The target is a DUF1653 domain-containing protein from the Terrabacteria group.

Target sequence: MREIEENKTYRHFKGNVYKVLFIGNDSEKTDENGNPVKVVIYKSNHDGKIWVRPYDNFISKVDKEKYPSAEQEYRFEMVD

Starting antibody Fv, numbered sequentially along each chain: VH: QVQLQESGPGLVAPSQSLSITCTVSGFPLTDWGVNWVRQPPGKGLEWLGMIDADGRTQYNSALKSRLSISKDNSKSQVFLKMNSLHTDDTARYYCAREWSASFDYWGQGTTVTVSS VL: DIVLTQSPASLSASVGETVTITCRASGNIEKYLAWYQQKQGKSPQLLVYYTSKLADGVPSRFSGSGSGTQYSLKINSLQPDDFGSYYCQHNYLGATFGGGTKLEIK

Modelled complex:
């Protein structure tokens, strides 16, 4: 299982880089066991915009059927 | 094989507009961002702006009012437009592919001379 | 806007020597710094990204380091092919290039 580290820089498979700021919990969404959905909060190097997505999506593999030209295995890979 | 190639007008009069096309091959513009950089004769590199894979743009703040970057993913083309040209805009203009906040492949550049 | 001050502006060194080029940022750039080599009449080529990561095909005698506002490129055991200009570039909340360093090999 991949562990995401706060304050590390990750590259999205489309080449943009982001700093992971926080791992948090969605206050309104729960998984099938009733636990809060975990989220990753991350910041763009280009304009400083702050984004959020589900943790399971952040650690997931690239959909190679949708993006057959992607060279990266995971949607986000650590640069540090 | 990744390639980028710039095509521009060569000579342009002051106060007119500049249009340069960057044609790419070996990678899809849906998955990769592209940056524009220029270099006046005998001088250093100057970043102009970028368009990322999702079509978001960012510009050099000193030039932002005169610049526009767009693309056509299906034609594998990125476009740079600069209005209100000065002789100081004479330079070699490059497009470059972005990866990990850096520019890993560059075109050969195209020279634009702004002169009456 | 963050300004990159590159030093020295020019330098001469002999084959086999080690040289260091520095790049100082006017503000923290969070290690989003790259180095490029440009040979006369050619396009720039990426050497180092994210401060210290070597681009594909770049010899290990090139190395980058730094953090915050202070960064450097070190070239060990200079080869004749290393002459040309070197530029640093940050990509944090925009992008800017340093003024360049012209390296001449004696």
């Amino acid at each position: 299982m991949r562990e995401i580290e706060e304050n590390k820089t990750y590259r999205h498979f489309k080449g943009n880089v982001y700093k992971v700021l926080f791992i948090g919990n969605d206050s309104e969404k729960t998984d099938e066991n009733g636990n809060p959905v975990k989220v990753v909060i991350y910041k763009s190097n280009h304009d400083g915009k702050i984004w959020v997505r589900p943790y399971d999506n952040f650690i997931s593999k690239v959909d190679k059927e949708k993006y057959p030209s992607a060279e990266q295995e995971y949607r986000f890979e650590m640069v540090d | 094989q990744v390639q980028l190639q710039e095509s521009g007008p060569g000579l342009v009069a002051p106060s007119q507009s500049l249009s340069i096309t960057c044609t790419v091959s070996g990678f899809p513009l849906t998955d990769w961002g592209v940056n524009w950089v220029r270099q006046p004769p005998g001088k250093g590199l100057e970043w102009l702006g970028m368009i990322d894979a999702d079509g978001r743009t960012q510009y050099n703040s000193a030039l932002k009012s005169r610049l526009s970057i767009s693309k056509d993913n299906s034609k594998s083309q990125v476009f740079l437009k600069m209005n209100s040209l000065h002789t100081d805009d004479t330079a070699r203009y490059y497009c470059a592919r972005e990866w990990s906040a850096s520019f890993d492949y560059w075109g050969q550049g195209t020279t634009v001379t702004v002169s009456s | 806007d963050i300004v990159l001050t590159q030093s020295p502006a020019s330098l001469s060194a002999s084959v086999g020597e080690t040289v260091t080029i520095t790049c100082r940022a006017s503000g923290n750039i969070e290690k989003y710094l790259a180095w490029y080599q440009q040979k006369q009449g050619k396009s720039p080529q990426l050497l180092v990204y994210y401060t210290s990561k070597l681009a594909d095909g770049v010899p290990s005698r090139f190395s980058g380091s730094g953090s915050g506002t202070q960064y450097s490129l070190k070239i060990n055991s200079l080869q004749p092919d290393d002459f040309g200009s070197y530029y640093c570039q940050h990509n944090y909340l925009g992008a800017t290039f340093g003024g360049g360093t012209k390296l001449e090999i004696k």

All structures and outcomes described here come from computation, and none has been measured experimentally.

The first step is heavy-chain Asp54→Gln/light-chain Tyr92→Asn. Asp54, in CDR-H2, forms a salt bridge with target Lys14, and Tyr92, in CDR-L3, hydrogen-bonds to target Lys43. Predicted binding is weaker, so the starting design remains the parent sequence. Gln54 only grazes target Lys14, Asn92 only grazes target Asn45, and heavy-chain Arg56 leaves target Trp51. Losing either the charge pair or the tyrosine's reach could be responsible.

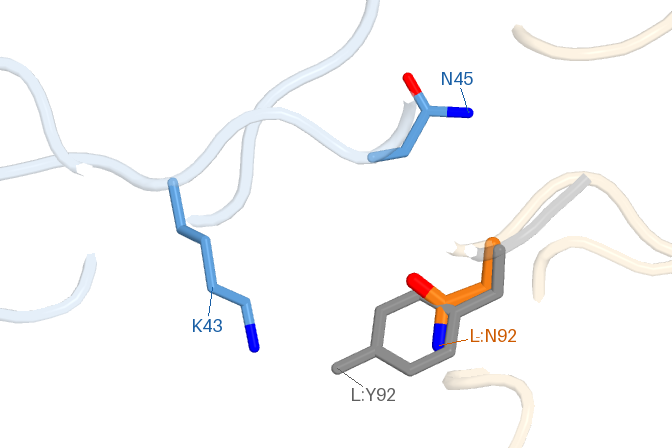
Light-chain Tyr92→Asn, with the old side chain in gray, the new one in orange, and target Lys43 and Asn45 in blue. Only one of the repeated predictions is pictured each time, with dashes for its possible hydrogen bonds; the text goes by what most predictions agree on, which may be fewer bonds.

The next step, light-chain Tyr49→Ile/Tyr92→Ser, alters a framework residue with no stable target contact and again replaces the partner of target Lys43. The pair is expected to hurt and is dropped. Ile49 makes no stable contact either, while Ser92 hydrogen-bonds to target Asn45. Several contacts elsewhere disappear, although light-chain Tyr32 gains a bond to target Thr9. A short polar residue may be an inadequate replacement for Tyr92.

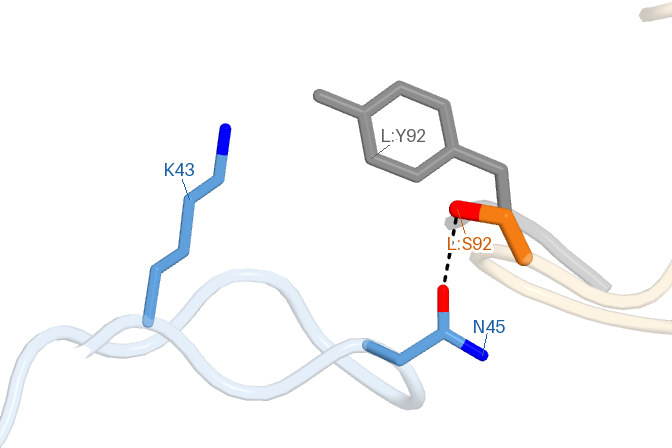
Light-chain Tyr92→Ser beside target Lys43 and Asn45.

Light-chain Tyr50→Ser/Tyr92→Arg removes that same tyrosine along with one in CDR-L2, which hydrogen-bonds to target Thr9 and lies against Thr9, Val79 and Asp80. The change is predicted to be severely deleterious and is discarded. The model cannot place the variant reliably, so its contacts are unknown. Serine probably leaves the ring's surface uncovered, and arginine may be repelled by target Lys43.

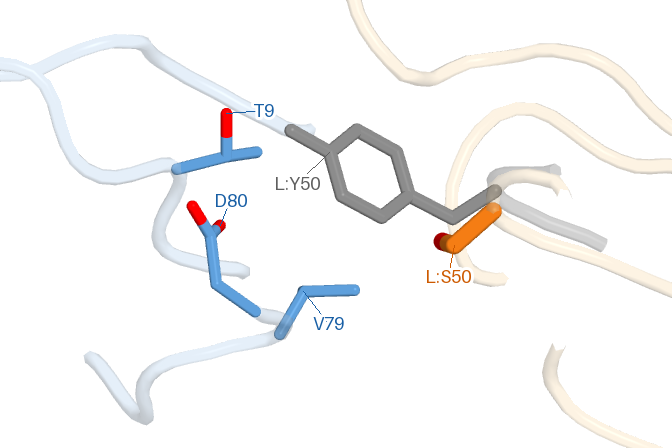
Light-chain Tyr50→Ser, overlaid on the parent's pose, with target Thr9, Val79 and Asp80.

In heavy-chain Trp99→Ala/light-chain Leu93→His, the original CDR-H3 tryptophan covers target Arg11, Phe13, Lys14 and Gly15. The CDR-L3 leucine rests on target Asp47 and shares a backbone hydrogen bond with target Asn45. By the model, this variant is far less likely to bind, and it is not kept. Ala99 scarcely reaches target Arg11 and Gly15. His93 retains the leucine's contacts and adds hydrogen bonds to the backbone of target His46 and Gly48, so the missing indole is the likelier cause.

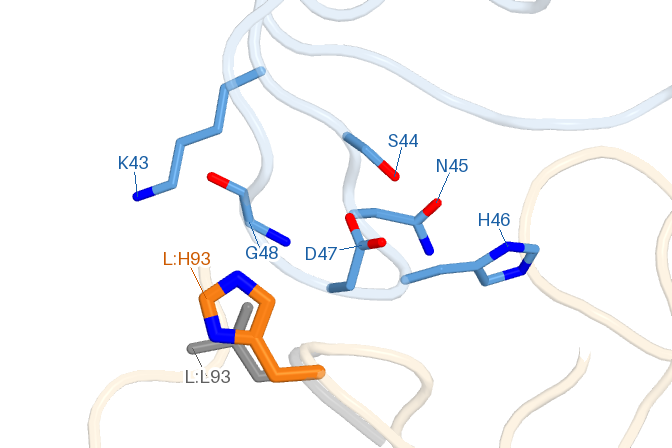
Light-chain Leu93→His along the target segment from Lys43 to Gly48.

Heavy-chain Arg56→Glu/light-chain Lys53→Val replaces a CDR-H2 arginine lying against target Trp51 and a CDR-L2 lysine that touches target Val79 and bonds to its backbone. The step is predicted to be neutral, and the parent sequence stays. Glu56 has no lasting contact, and Val53 merely brushes target Val79 and Asp80. The original contacts therefore seem to contribute little.

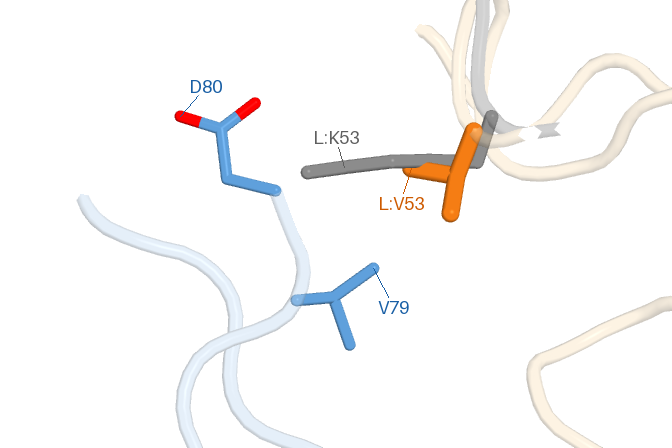
Light-chain Lys53→Val near target Val79 and Asp80.

Light-chain Gly94→Ala adds a methyl group to a CDR-L3 residue whose backbone hydrogen-bonds to that of target His46. The substitution is predicted to be harmless but brings no gain and is not adopted. Ala94 makes only glancing contact with the histidine, and heavy-chain Arg56 again leaves target Trp51. Neither lost interaction appears essential.

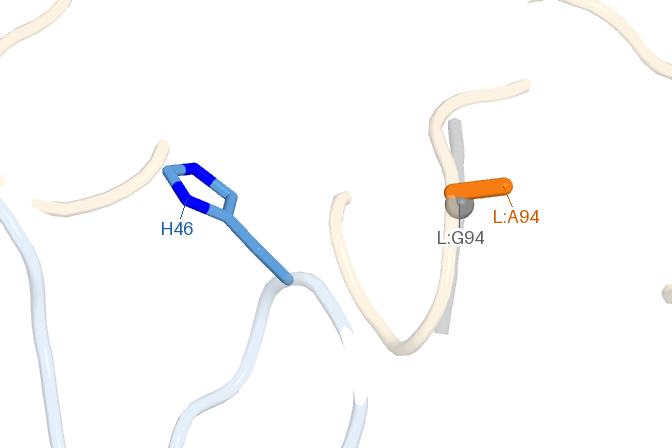
Light-chain Gly94→Ala next to target His46.

Light-chain Tyr50→Arg/Leu93→Asp puts charges in place of the ring on target Thr9, Val79 and Asp80 and the leucine on target Asp47. Predicted binding is much weaker, and the pair is rejected. No dependable binding geometry emerges. Plausibly, Asp93 repels target Asp47, or the flexible arginine cannot reproduce the flat face of Tyr50 even with an acidic residue nearby.

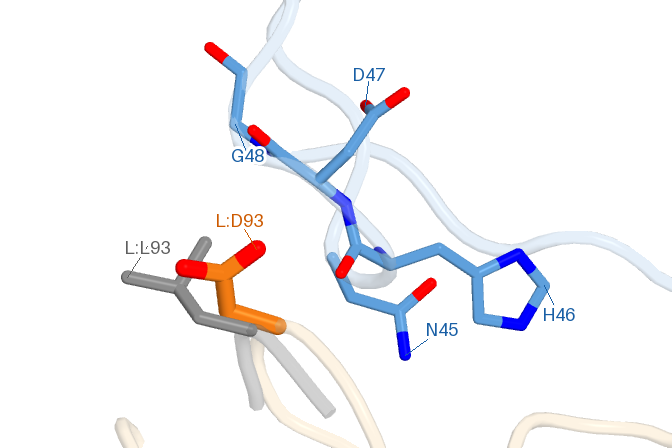
Light-chain Leu93→Asp, overlaid on the parent's pose, with target Asn45, His46, Asp47 and Gly48.

Heavy-chain Thr30→Asn/light-chain Tyr32→Pro changes the first CDR of each chain. Thr30 lightly touches target Lys14, whereas Tyr32 sits against target Thr9, Val17 and Asn45. The step is predicted to be harmful and is set aside. Asn30 behaves much like threonine, but Pro32 keeps only a faint contact with target Asn45. Heavy-chain Gln58 and light-chain Gly94 also lose their bonds to the backbone of target His46, despite some new packing nearby. Proline probably covers too little surface and may distort the loop.

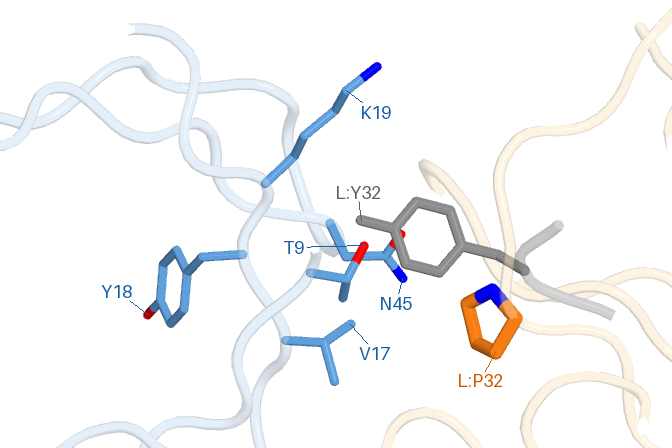
Light-chain Tyr32→Pro facing target Thr9, Val17 and Asn45.

Heavy-chain Asp31→Thr alters a CDR-H1 residue that skims target Phe13, Lys14, Tyr67, Ser69 and Ala70. The substitution is expected to help and enters the parent sequence. Thr31 touches nearly the same patch just as lightly, exchanging target Ser69 for Gly15, so the contacts do not explain the gain. An uncharged side chain may simply be easier to accommodate beside the aromatic rings.

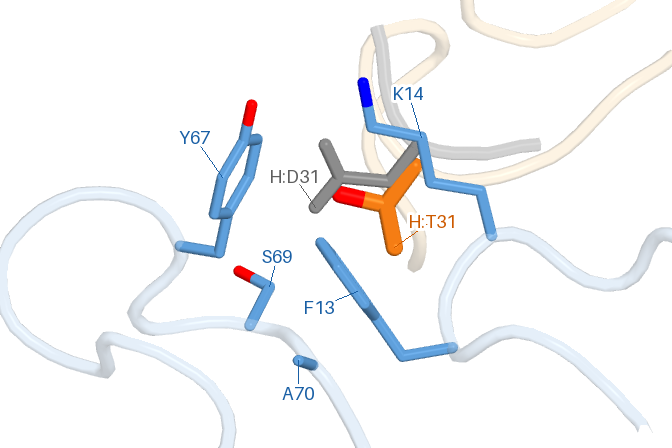
Heavy-chain Asp31→Thr among target Phe13, Lys14, Tyr67, Ser69 and Ala70.

Heavy-chain Asp52→Gln/Glu98→Ser removes the charge from a CDR-H2 residue in marginal contact with target Asn16 and from a CDR-H3 residue that hydrogen-bonds to target His46. The pair is predicted to be strongly harmful and is not carried forward. The modelled complex is too uncertain for contacts to be assigned. Serine is probably too short to reach the histidine, although Asp52 could also have a role in supporting its loop.

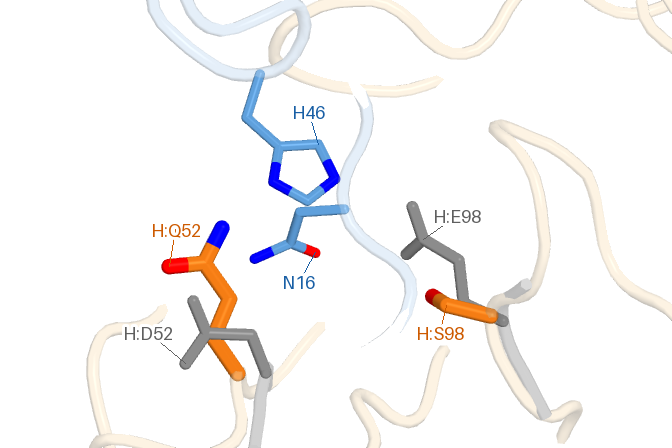
Heavy-chain Asp52→Gln/Glu98→Ser, overlaid on the parent's pose, with target Asn16 and His46.

Light-chain Tyr32→Leu/Asn91→Tyr replaces the ring on target Thr9, Val17 and Asn45, together with a CDR-L3 residue whose backbone bonds to target Asn45. The step is predicted to be beneficial, and both substitutions join the parent sequence. Unlike proline, Leu32 stays packed against target Val17 and Asn45. Tyr91 preserves the backbone bond and adds packing on target His46, while heavy-chain Trp99 eases off target Lys14. The new aromatic contact is a plausible source of the gain, but the two substitutions are not tested separately.

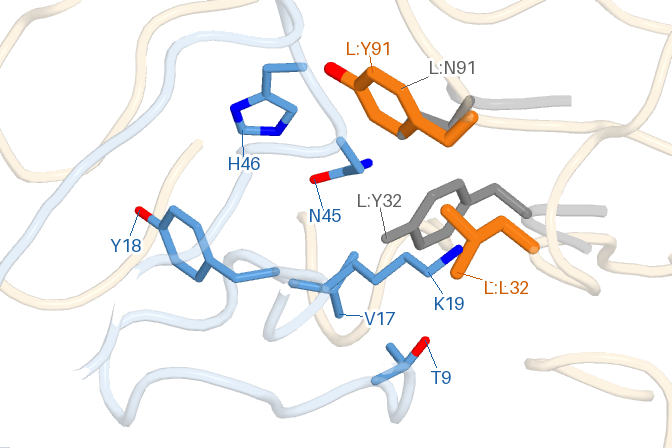
Light-chain Tyr32→Leu/Asn91→Tyr with target Thr9, Val17, Asn45 and His46.

Heavy-chain Asp54→Ser/light-chain Leu93→Ile changes the salt-bridge partner of target Lys14 and the leucine against target Asp47. The model finds this variant less likely to bind, leaving the parent sequence unchanged. Ser54 hardly reaches the lysine, while Ile93 keeps the leucine's contacts and also meets target His46. Some packing is gained elsewhere, but light-chain Tyr50 and Tyr92 lose their hydrogen bonds to target Thr9 and Lys43. As in the first step, the lost salt bridge may contribute, and the branched isoleucine may also shift the light chain.

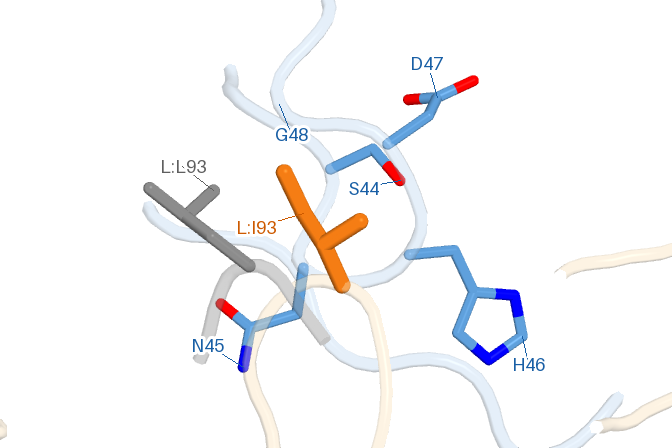
Light-chain Leu93→Ile along the target segment from Ser44 to Gly48.

Light-chain Leu93→Asn changes that leucine alone, with its packing on target Asp47 and its backbone bond to target Asn45. Predicted binding is about the same, and leucine is retained. Asn93 keeps the bond but gives up the packing, which suggests that this position does not need a hydrophobic side chain.

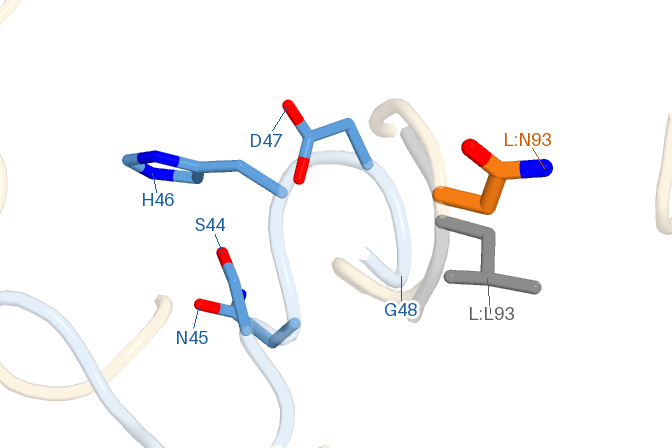
Light-chain Leu93→Asn beside target Asn45, His46 and Asp47.

Heavy-chain Thr31→Asp/light-chain Tyr91→Phe reverses the earlier substitution near target Phe13, Lys14, Tyr67 and Ala70 and removes the hydroxyl from the ring on target His46. The combination is predicted to be neutral and is not adopted. Phe91 preserves the packing and the backbone bond to target Asn45, so the hydroxyl looks dispensable. Asp31 again touches its patch only lightly. The contacts do not show why the reversal carries no net cost; phenylalanine may compensate, or threonine may matter less in this background.

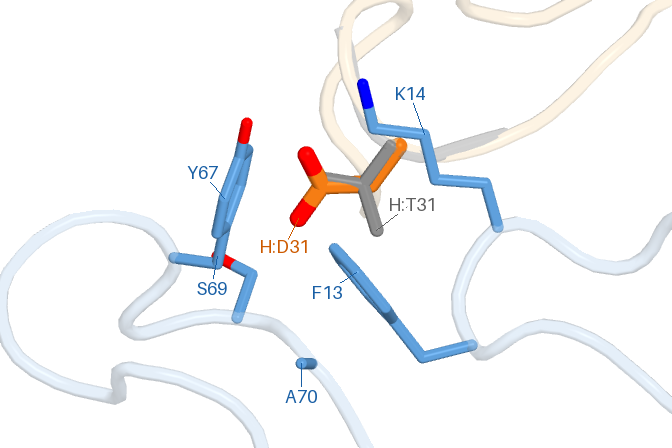
Heavy-chain Thr31→Asp among target Phe13, Lys14, Tyr67, Ser69 and Ala70.

Heavy-chain Pro28→Ser/light-chain Gly94→Ser replaces a CDR-H1 proline resting on target Ser69 and the glycine bonded to the backbone of target His46. Predicted binding is stronger, and the variant becomes the parent sequence. The backbone of Ser28 now hydrogen-bonds to target Ser69. Heavy-chain Trp32 bonds to the backbone of that same residue, and heavy-chain Thr31 settles against target Phe13 and Ser69. Ser94 only brushes target His46, heavy-chain Trp99 loses packing on target Phe13 and Gly15, and light-chain Lys53 loosens from target Val79. The gains cluster in CDR-H1, perhaps because removing proline frees the loop and supplies a backbone NH, though a contribution from Ser94 cannot be excluded.

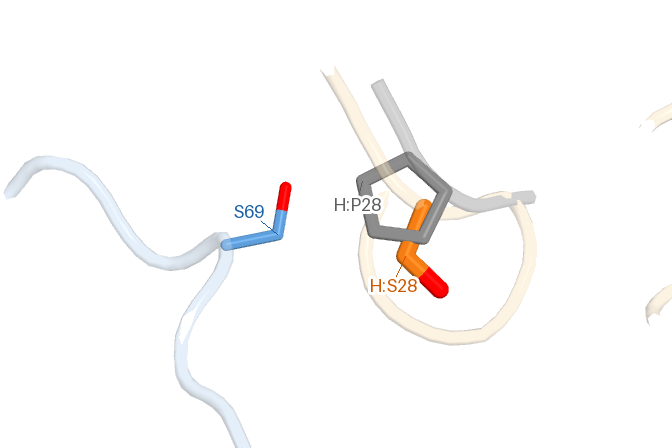
Heavy-chain Pro28→Ser next to target Ser69.

Heavy-chain Thr31→Ile/light-chain Tyr91→Asp alters the threonine now seated on target Phe13, Ser69 and Ala70 and the ring on target His46. The step is expected to hurt greatly and is rejected. Ile31 adds packing on target Tyr67, but heavy-chain Ser28 and Trp32 lose their hydrogen bonds to target Ser69. Asp91 keeps its backbone bond but no longer covers the histidine. Extra bulk in CDR-H1, a charge in place of the ring, or both could account for the loss.

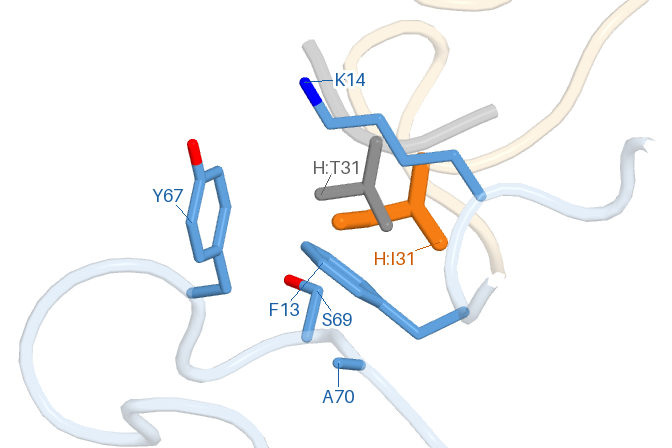
Heavy-chain Thr31→Ile facing target Phe13, Tyr67, Ser69 and Ala70.

Heavy-chain Ser100→Leu enlarges a CDR-H3 residue that hydrogen-bonds to target Arg11 and, backbone to backbone, to target Gly15. This single substitution is predicted to be highly deleterious, so serine stays. Leu100 lies against target Arg11 and Val79 but makes neither bond, and the contacts between CDR-H1 and target Ser69 are also disturbed. The site appears to need a small polar residue that lets the backbones approach closely.

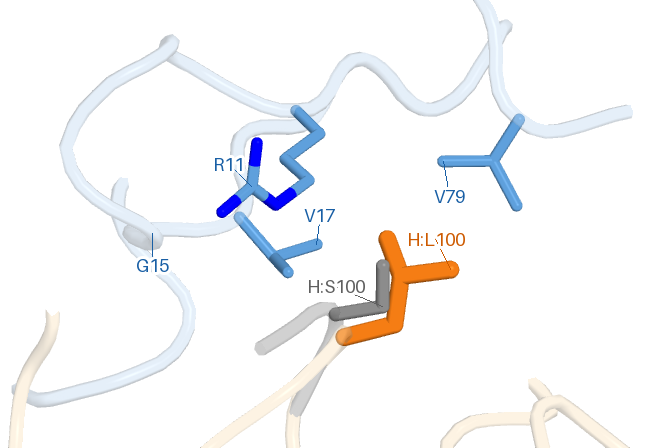
Heavy-chain Ser100→Leu with target Arg11, Gly15, Val17 and Val79.

The best design overall carries heavy-chain Pro28→Ser/Asp31→Thr and light-chain Tyr32→Leu/Asn91→Tyr/Gly94→Ser. Its predicted binding is far stronger than that of the starting design, and its interface is modelled with confidence.

Final sequence: VH: QVQLQESGPGLVAPSQSLSITCTVSGFSLTTWGVNWVRQPPGKGLEWLGMIDADGRTQYNSALKSRLSISKDNSKSQVFLKMNSLHTDDTARYYCAREWSASFDYWGQGTTVTVSS VL: DIVLTQSPASLSASVGETVTITCRASGNIEKLLAWYQQKQGKSPQLLVYYTSKLADGVPSRFSGSGSGTQYSLKINSLQPDDFGSYYCQHYYLSATFGGGTKLEIK

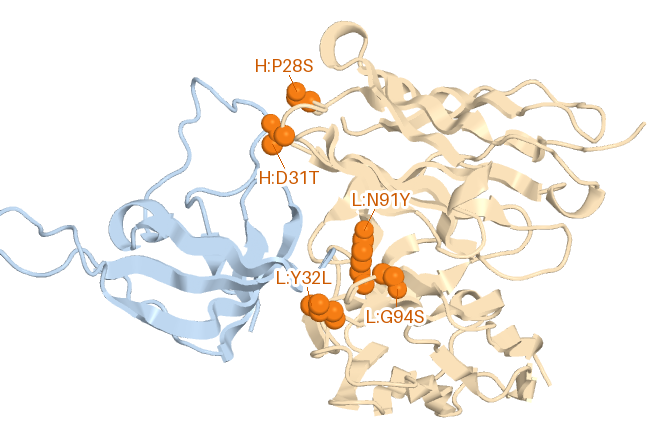
The whole final complex, with the target in pale blue, the binder in pale orange and the side chains that differ from the start as orange spheres.

The predictions favor a binder that holds the target's Asn45–Asp47 loop with backbone hydrogen bonds from light-chain positions 91 and 93, and flanks target His46 with an aromatic ring at light-chain 91 and glutamate at heavy-chain 98. Leucine at light-chain 32 suffices to cover target Val17. Around target Ser69, they favor heavy-chain Ser28 and a modestly sized residue such as Thr31, alongside Trp32. The clearest single preference is for small, polar heavy-chain Ser100 at target Arg11 and Gly15.

Paired substitutions also suggest keeping heavy-chain Trp99 on target Arg11, heavy-chain Asp54 opposite target Lys14, light-chain Tyr50 on target Thr9, Val79 and Asp80, and light-chain Tyr92 at target Lys43. The final model has further salt bridges, from heavy-chain Arg97 to target Glu71 and from light-chain Glu30 to target Lys19, whose importance is untested. Heavy-chain 56 and light-chain 53 and 94 tolerate change, and light-chain 93 accepts asparagine. The predictions disfavor bulk at heavy-chain 100 and, less certainly, proline at light-chain 32, acidic residues at light-chain 91 or 93, and small replacements for the large aromatic side chains.